# Side-chain changes in an antibody Fv modelled against a DUF2007 domain-containing protein

## The starting design and its pose

The starting design was an antibody Fv directed at a DUF2007 domain-containing protein from Bacteroidota. All structures and binding effects described here were computed, and none was measured in an experiment.

Target sequence: MEDELKLVFTGSEIEAAFIEELLQENGIGAINRNLLSESIMAGWASGGPEDACELYVEAELAVKAEKIINDYLSSR

Starting design: VH: QVQLVQSGAEVKKPGSSVKVSCKASGGGIDQLILSWVRQAPGQGLEWMGGILPSLGSTNYAQKFQGRVTITADESTSTAYMELSSLRSEDTAVYYCARMNVRYTDGYGLEWWGQGTMVTVSS VL: QSVLTQPPSVSGAPGQRVTISCTGGNSNIGAGFPVHWYQQLPGAAPKLLIYGNDKRPSGVPDRFSGSQSGTSASLAITGLQADDEADYYCQSDLISRAEAFFGGGTQLTVL

Computed backbone of the complex, before any changes:
Amino acid sequence: MEDELKLVFTGSEIEAAFIEELLQENGIGAINRNLLSESIMAGWASGGPEDACELYVEAELAVKAEKIINDYLSSR
Amino acid sequence: QVQLVQSGAEVKKPGSSVKVSCKASGGGIDQLILSWVRQAPGQGLEWMGGILPSLGSTNYAQKFQGRVTITADESTSTAYMELSSLRSEDTAVYYCARMNVRYTDGYGLEWWGQGTMVTVSS
Amino acid sequence: QSVLTQPPSVSGAPGQRVTISCTGGNSNIGAGFPVHWYQQLPGAAPKLLIYGNDKRPSGVPDRFSGSQSGTSASLAITGLQADDEADYYCQSDLISRAEAFFGGGTQLTVL
């Protein structure tokens, strides 16, 4: 089976970079896709810089990643 | 392996509509763009349109604008393509296909459904 | 009808090299939009063979290669094998403009 990915975060470039680092500190690698800077995607993105980036993780790690992200967002 | 499983073959009359489903195994359908591509018997491939479910965005090839609707249901990991006002030239195999999020150099369609034969007969 | 022009057929002997051309224009390949290549065996769904002009997905052998120059792209197959007998499609990826043109297809025969 090819490893499935799951989308776990959408937000700004700065937020996504921080959360990517937070996940890495917990042993979770993420793929960061910037939809605005990817010129091929530009005709599909209707949002601004606040929704430009998407983080994907291996599906088997998604529940753990989401908990780490939600705990962070709750603590603001 | 990523799998895309499509609904079964359909026989339709001219003027009716068809709705084909495409269920993604495992991690869902919200992995950038999912496309629909058709192939008439003995003919080449034709991109119909696609959906970016994470942003709720769709784009359709101009040839199909106004006749095609692509939707996604993330809770069931299923995408749908509905083609209305069917004509005999719409007889084709309809494929769903998905890019690999790991690729950054374009939207090459790595995973394909098995195809759904739609026959429009008078 | 096709924006991208491919020869209808090509042939080669086992072990030889063949190329399949894909000619577009200034609004697609010439504008820097990437080209992908697909192999379609009889009765099967297409298989991604080359993406981003010249990159191979995992599992595609290096005897398949792609290139792009000007308004054209090319697929090269070396060490030709009987199992390479299939239809090959190029695609210009203009998805950002709601277009992803496929070429008309090329039937490869191994003699």

Binder residues carry H: for the heavy chain or L: for the light chain, while unprefixed residues belong to the target. Numbering is sequential along each chain.

The Fv spanned two neighbouring surfaces. On the target's strands, H:Gln31 and H:Val101 lay against Leu5 and Tyr56, H:Arg102 formed a salt bridge with Glu58, and H:Ser54 hydrogen-bonded to Glu54. On a helical segment, H:Ile33, H:Leu52, H:Ser57 and H:Asn59 gathered around Trp44, while H:Tyr107 and L:Ser96 met Ile40. Each round tested a change against the best design so far.

## Heavy-chain loops across the strands and helical segment

Round 1 introduced H:Leu32Ile, and computed binding fell sharply. The CDR-H1 leucine had only grazed Arg33, Leu35, Glu54 and Tyr56, yet the variant could not be placed reliably on the target. Isoleucine branches closer to the backbone and may have disturbed the loop's shape, although such light contacts do not explain the result.

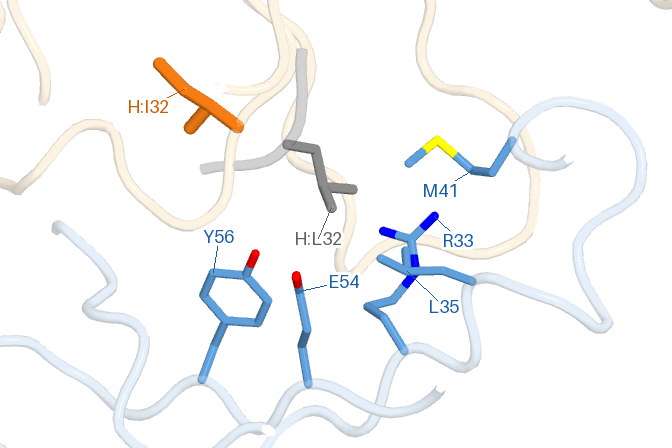
H:Leu32Ile laid onto the earlier pose near Arg33, Leu35, Glu54 and Tyr56, with the old side chain gray, the new one orange and target residues blue. The close-ups each come from a single predicted structure, whose polar contacts are dashed; a bond that most other predictions lack is treated as absent in the text.

In round 2, H:Tyr103Ala brought a large predicted loss. This CDR-H3 residue had hydrogen-bonded to Arg33 through its backbone, which alanine could in principle also do, but no dependable pose emerged. The ring may have supported the loop itself.

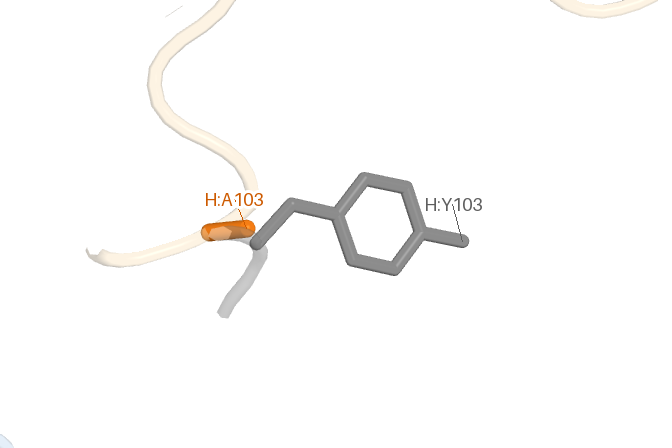
H:Tyr103Ala, with no target residue near enough to be drawn.

H:Leu55Met, in round 3, left computed binding about level. The CDR-H2 leucine had rested against Leu35 and Ala45; methionine kept Leu35, reached Met41 instead of Ala45 and made a backbone hydrogen bond to Ser46. Elsewhere, Asp3 gained a salt bridge with H:Arg102 but came close to the like charge of H:Glu110, and the bond from H:Tyr103 to Arg33 disappeared. These effects may have cancelled, and leucine was retained.

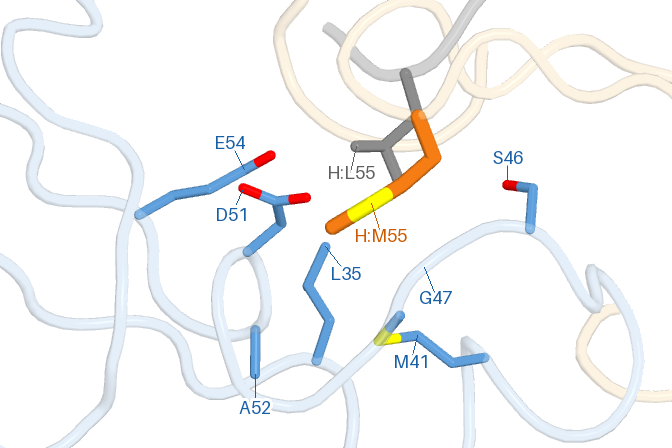
H:Leu55Met with nearby target residues, including Leu35, Met41 and Ser46.

Round 4 tested H:Tyr107Val, which was expected to be a much weaker binder. The CDR-H3 tyrosine had hydrogen-bonded to Glu38 and lain against Ile40, whereas the variant had no trustworthy pose. Valine is short and has no hydroxyl, so it probably could not span this part of the helical segment.

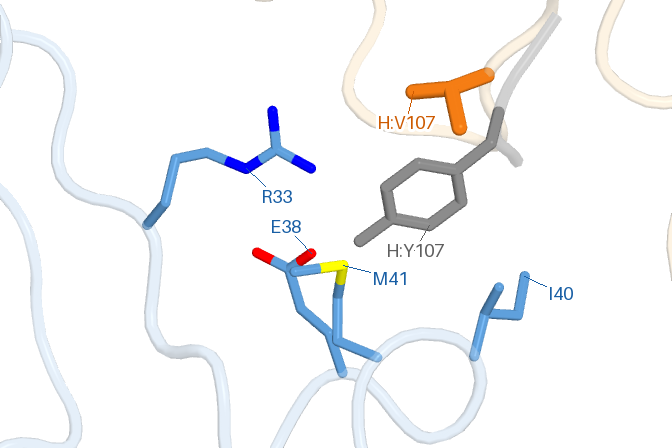
H:Tyr107Val laid onto the earlier pose beside Arg33, Glu38, Ile40 and Met41.

## Around Trp44 and the adjoining strands

With H:Ser57Thr in round 5, computed binding dropped steeply. The CDR-H2 serine had touched Trp44 and hydrogen-bonded to its backbone. Threonine preserves the hydroxyl, but the model could not settle on a complex, suggesting that the added methyl group crowded the site or strained the loop.

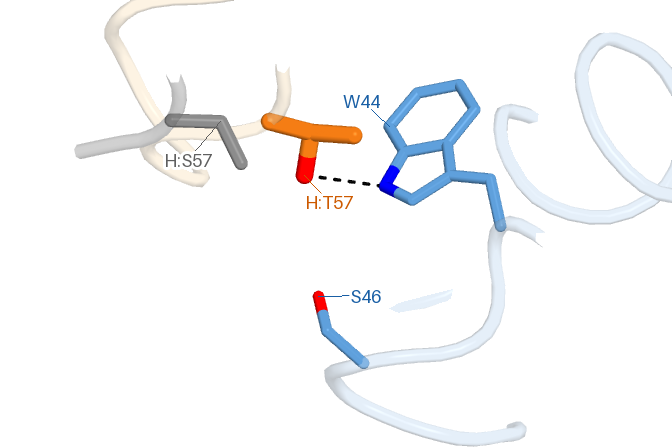
H:Ser57Thr beside Trp44 and Ser46.

Round 6 made the CDR-L3 change L:Ile95Val, and the predicted loss was large. Isoleucine had formed a backbone hydrogen bond to Trp44; with valine, the binder's position became uncertain. A backbone bond does not explain why removing one carbon mattered so much.

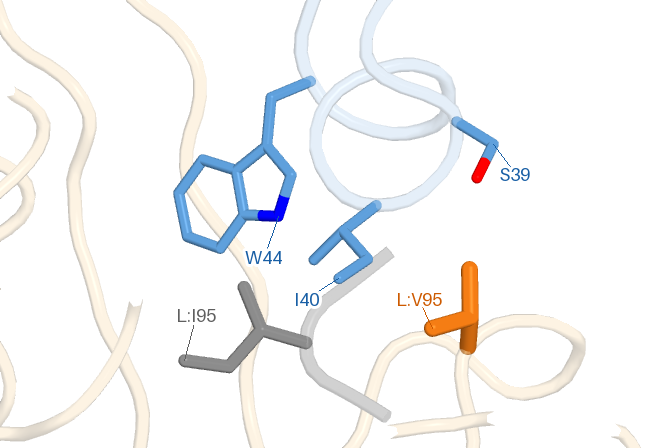
L:Ile95Val laid onto the earlier pose near Ser39, Ile40 and Trp44.

Round 7 tried H:Val101Ile, and computed binding went down. Valine in CDR-H3 had nestled among Leu5, Arg33 and Tyr56 on the strands, with its backbone bonded to Arg33. The isoleucine variant lacked a reliable pose, perhaps because this niche had no space for another carbon.

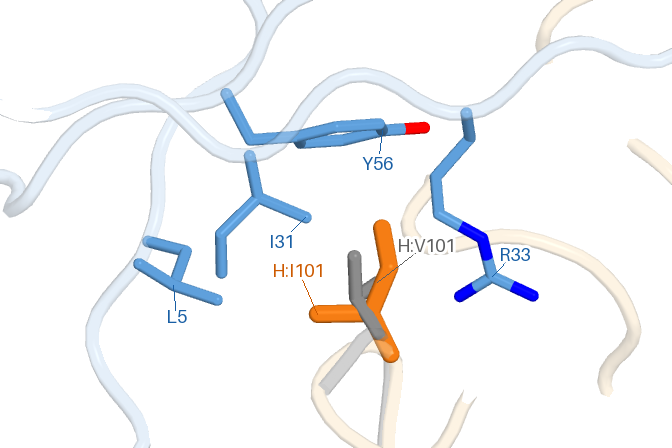
H:Val101Ile among Leu5, Ile31, Arg33 and Tyr56.

## The Ile40 face of the helical segment

L:Ser96Arg, the change in round 8, was expected to bind far more weakly. The small CDR-L3 serine had sat against Ile40, and no convincing arrangement was found with arginine. A long, charged side chain may be hard to accommodate next to this hydrophobic residue.

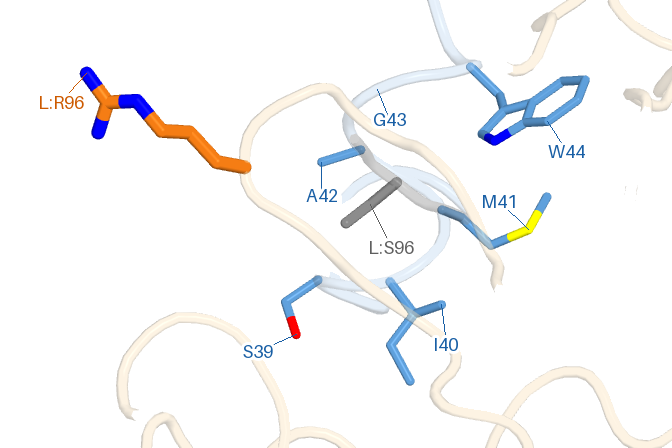
L:Ser96Arg laid onto the earlier pose along the target segment from Ser39 to Trp44.

In round 9, H:Tyr107Gln sent computed binding far down, with no dependable pose. Glutamine can donate a hydrogen bond, as tyrosine had to Glu38, but offers no flat ring to Ile40. Together with the valine result, this suggested that neither polarity nor hydrophobicity alone was enough. The starting design remained the best design so far.

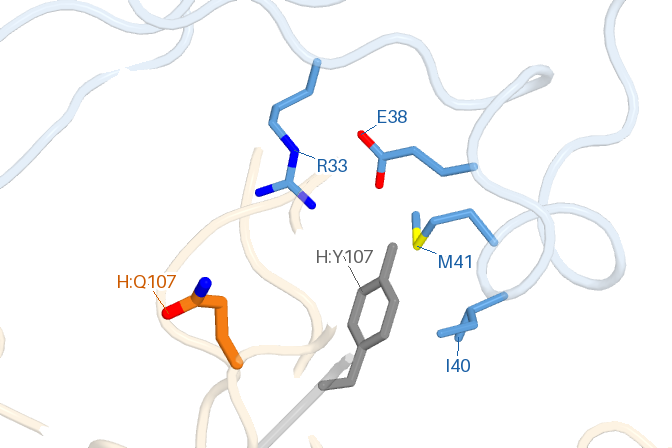
H:Tyr107Gln laid onto the earlier pose near Arg33, Glu38, Ile40 and Met41.

## CDR-H1 and the target's amino terminus

Round 10 introduced H:Asp30Asn, which gave a predicted gain. Aspartate had made only marginal contact with Leu7 and Tyr56, while asparagine settled against Leu7. H:Ser25 and the backbones of H:Gly26 and H:Gly27 gained hydrogen bonds to Glu4, although H:Gln31 lost its packing with Leu5 and H:Leu55 with Ala45. Removing a negative charge plausibly let the loop approach the acidic stretch of Glu2, Asp3 and Glu4. This variant became the best design so far and the basis for subsequent changes.

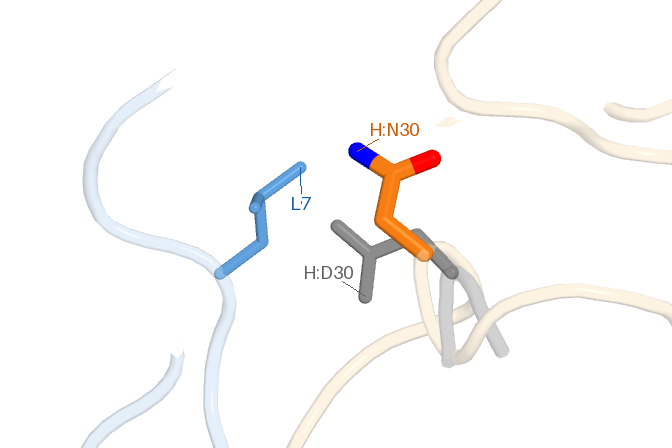
H:Asp30Asn next to Leu7.

H:Leu32Gly followed in round 11 and lowered computed binding. In the updated design, leucine lay against Arg33 and Tyr56 and made a backbone hydrogen bond to Tyr56. Glycine only brushed Leu35 and Tyr56. H:Gln31 regained contact with Leu5, but H:Ser25 and H:Gly26 lost their bonds to Glu4, and H:Gln1 left Met1. The leucine side chain probably both filled space and steadied the loop.

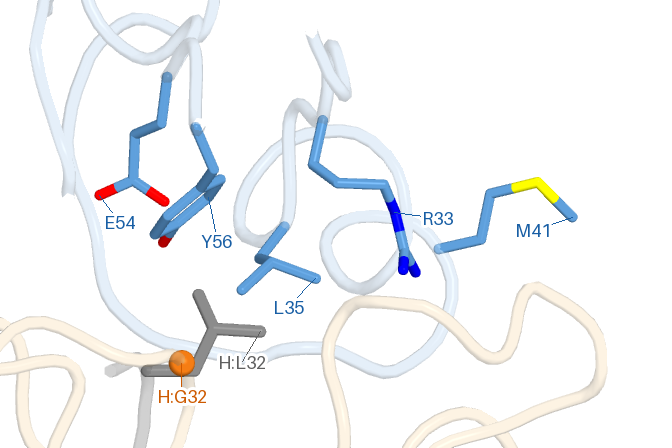
H:Leu32Gly near Arg33, Leu35, Met41, Glu54 and Tyr56.

In round 12, H:Gln31Met produced what was expected to be a weaker binder. Glutamine had hydrogen-bonded to the backbone of Leu5, and methionine replaced this with nonpolar contact to Leu5 and Tyr56. H:Val101 gained contact with Arg33 and H:Arg102 a salt bridge with Asp3, but the links from H:Ser25 and H:Gly26 to Glu4, and from H:Gln1 to Met1, were lost. An exposed strand backbone appeared to be better served by a polar partner.

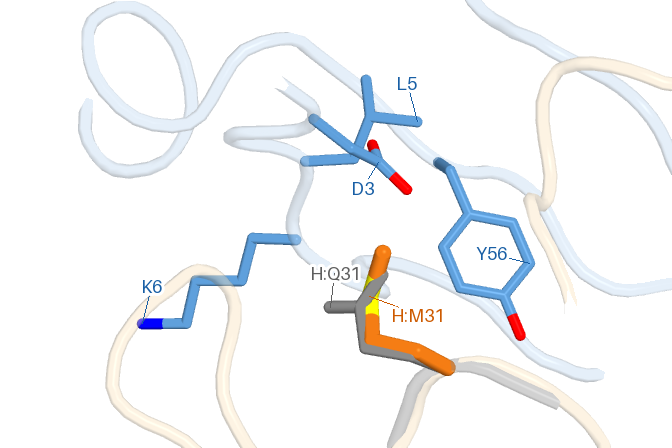
H:Gln31Met beside Asp3, Leu5, Lys6 and Tyr56.

Round 13 examined H:Leu32Phe, and a large predicted loss followed. Leucine had fitted against Arg33 and Tyr56, but the phenylalanine variant could not be positioned with any certainty. Since isoleucine and glycine had also lowered computed binding, the site seemed to need leucine's particular size and shape.

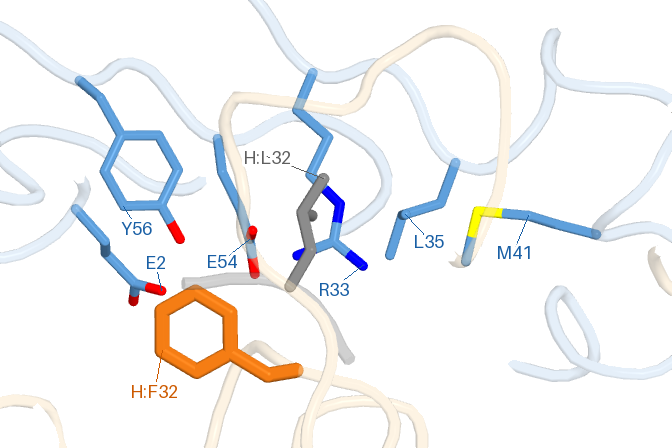
H:Leu32Phe among target residues including Arg33, Leu35, Glu54 and Tyr56.

## CDR-H2, CDR-H3 and CDR-L3 contacts

For H:Tyr107Trp in round 14, computed binding went down steeply. Tyrosine contacted Ile40 in the best design so far, though its bond to Glu38 was absent in that model. Tryptophan gave no reliable complex despite being aromatic. Taken with valine and glutamine, this pointed to a space suited to a ring of tyrosine's dimensions.

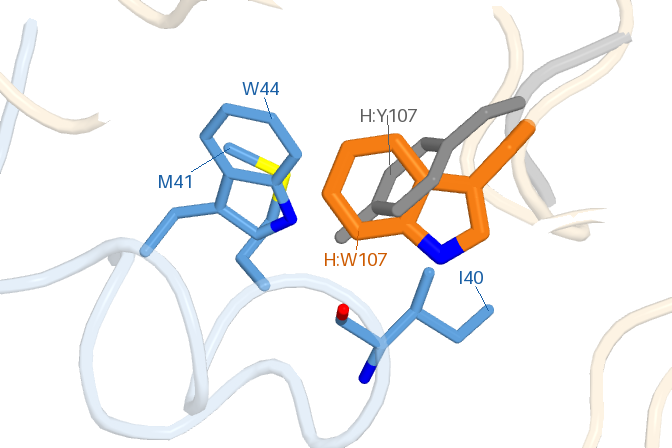
H:Tyr107Trp laid onto the earlier pose near Ile40, Met41 and Trp44.

Round 15 tested H:Ser57Gly, and computed binding went up. Serine had touched Trp44 and hydrogen-bonded to its backbone and to Ser46; glycine instead bonded to Trp44 backbone to backbone. H:Leu55 recovered its contact with Ala45 and H:Val101 with Arg33, while H:Leu32 lost its packing with Tyr56. Given the threonine result, less bulk probably allowed the two backbones to meet. The change was carried forward alongside H:Asp30Asn.

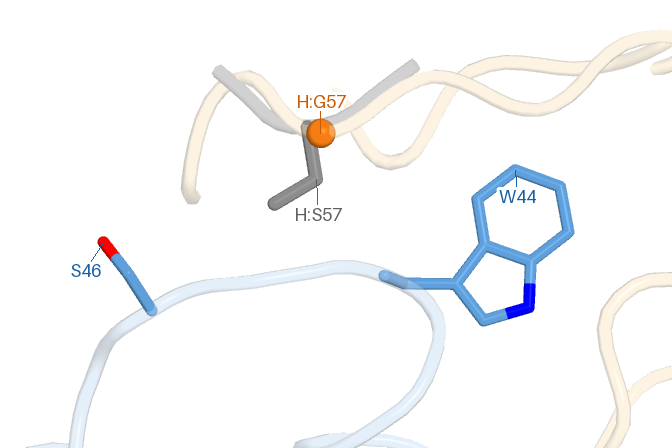
H:Ser57Gly beside Trp44 and Ser46.

In round 16, H:Arg102Ile caused a large predicted loss. The CDR-H3 arginine had formed a salt bridge with Glu58, hydrogen-bonded to the backbone of Asp3 and lain along Leu5 and Ile31. Isoleucine kept only Ile31, and the contacts of H:Gly26 with Glu4 and H:Val101 with Arg33 also vanished. Arginine's long aliphatic stem and positive tip seemed well matched to a hydrophobic patch with an acidic border.

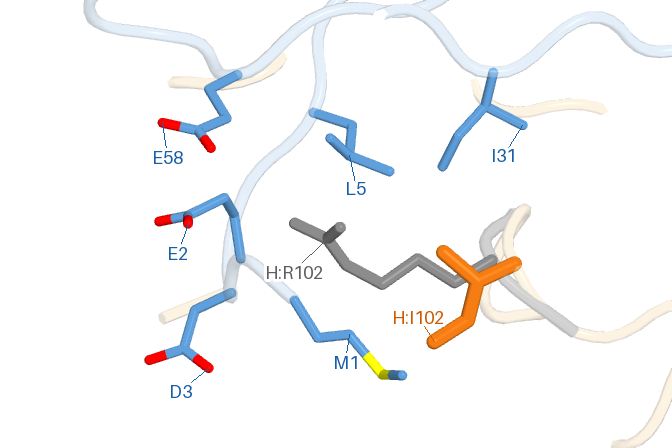
H:Arg102Ile near target residues including Asp3, Leu5, Ile31 and Glu58.

The H:Leu55Pro variant of round 17 was expected to be a far weaker binder. Leucine had by then rested against Met41 and Ala45, and proline left the pose unresolved. Methionine had been tolerated here, so proline's short reach or its constraint on the backbone was the likely cause.

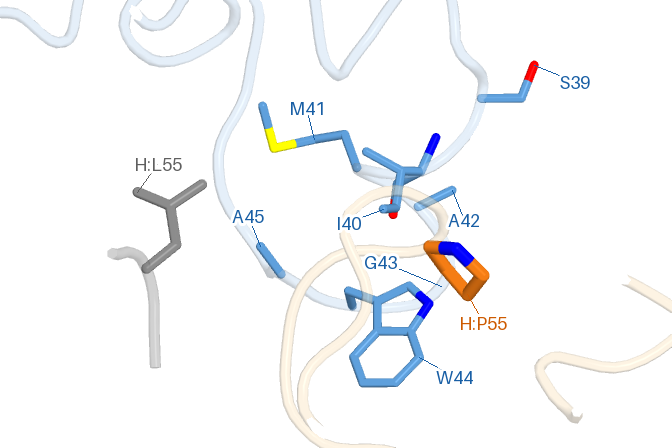
H:Leu55Pro laid onto the earlier pose along the target segment from Ser39 to Ala45.

Round 18 made the change L:Ser96Ile, with essentially no shift in computed binding. Serine now touched Ser39, and isoleucine did the same without finding another partner. The position apparently accepted a moderate, uncharged side chain, unlike arginine, but drew no benefit from it. Serine was kept.

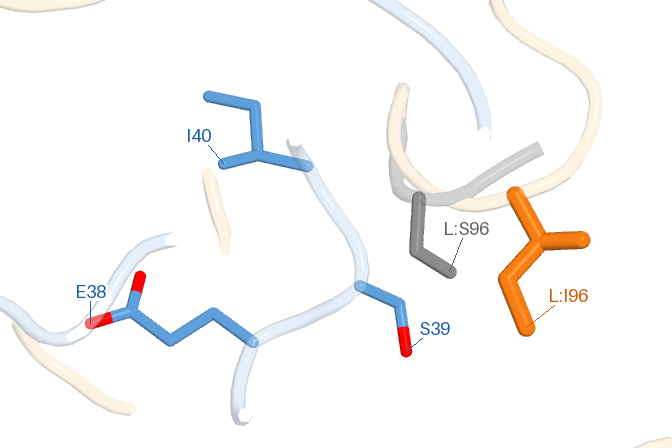
L:Ser96Ile beside Glu38, Ser39 and Ile40.

## The resulting complex

The best design overall was that of round 15, carrying H:Asp30Asn + H:Ser57Gly. It was expected to be a much stronger binder than the starting design, although its modelled interface was only moderately confident.

Final design: VH: QVQLVQSGAEVKKPGSSVKVSCKASGGGINQLILSWVRQAPGQGLEWMGGILPSLGGTNYAQKFQGRVTITADESTSTAYMELSSLRSEDTAVYYCARMNVRYTDGYGLEWWGQGTMVTVSS VL: QSVLTQPPSVSGAPGQRVTISCTGGNSNIGAGFPVHWYQQLPGAAPKLLIYGNDKRPSGVPDRFSGSQSGTSASLAITGLQADDEADYYCQSDLISRAEAFFGGGTQLTVL

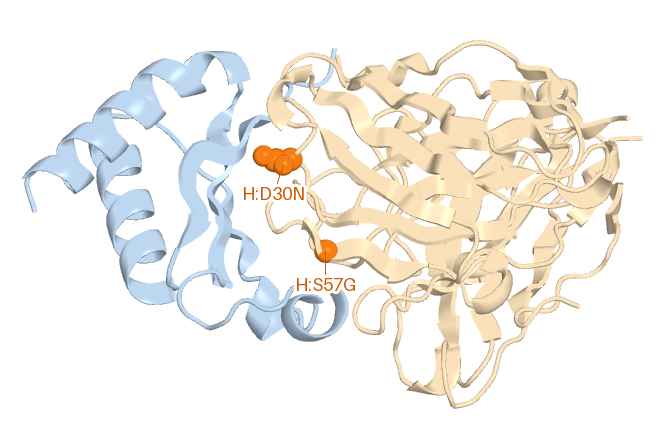
The whole final complex, with the target pale blue, the binder pale orange and the changed positions H:Asn30 and H:Gly57 as orange spheres.

## What the target wants from a binder

Along the strands and the acidic amino terminus, the predictions favored neutral amides in CDR-H1: H:Asn30 against Leu7, with the neighbouring residues bonding to Glu4, and H:Gln31 facing the backbone of Leu5. They also favored closely fitted hydrophobic side chains at H:Leu32 and H:Val101 around Arg33, and the long, positive H:Arg102 reaching Glu58.

On the helical segment, they favored H:Tyr107 across Glu38 and Ile40, leucine or methionine at H:55 near Met41, and glycine at H:57 against the backbone of Trp44. H:Ile33, H:Leu52 and H:Asn59 also contacted that tryptophan but were not varied. L:Ile95 and H:Tyr103 were best left in place, for reasons their contacts did not fully reveal, while L:96 accepted serine or isoleucine.

The predictions argued against a negative charge at H:30, loss of the polar group at H:31 or the charge at H:102, added bulk at H:57 or H:101, proline at H:55 and arginine at L:96. Even conservative replacements at H:32, H:107 and L:95 lowered computed binding, so exact shape appeared to matter as much as chemical class.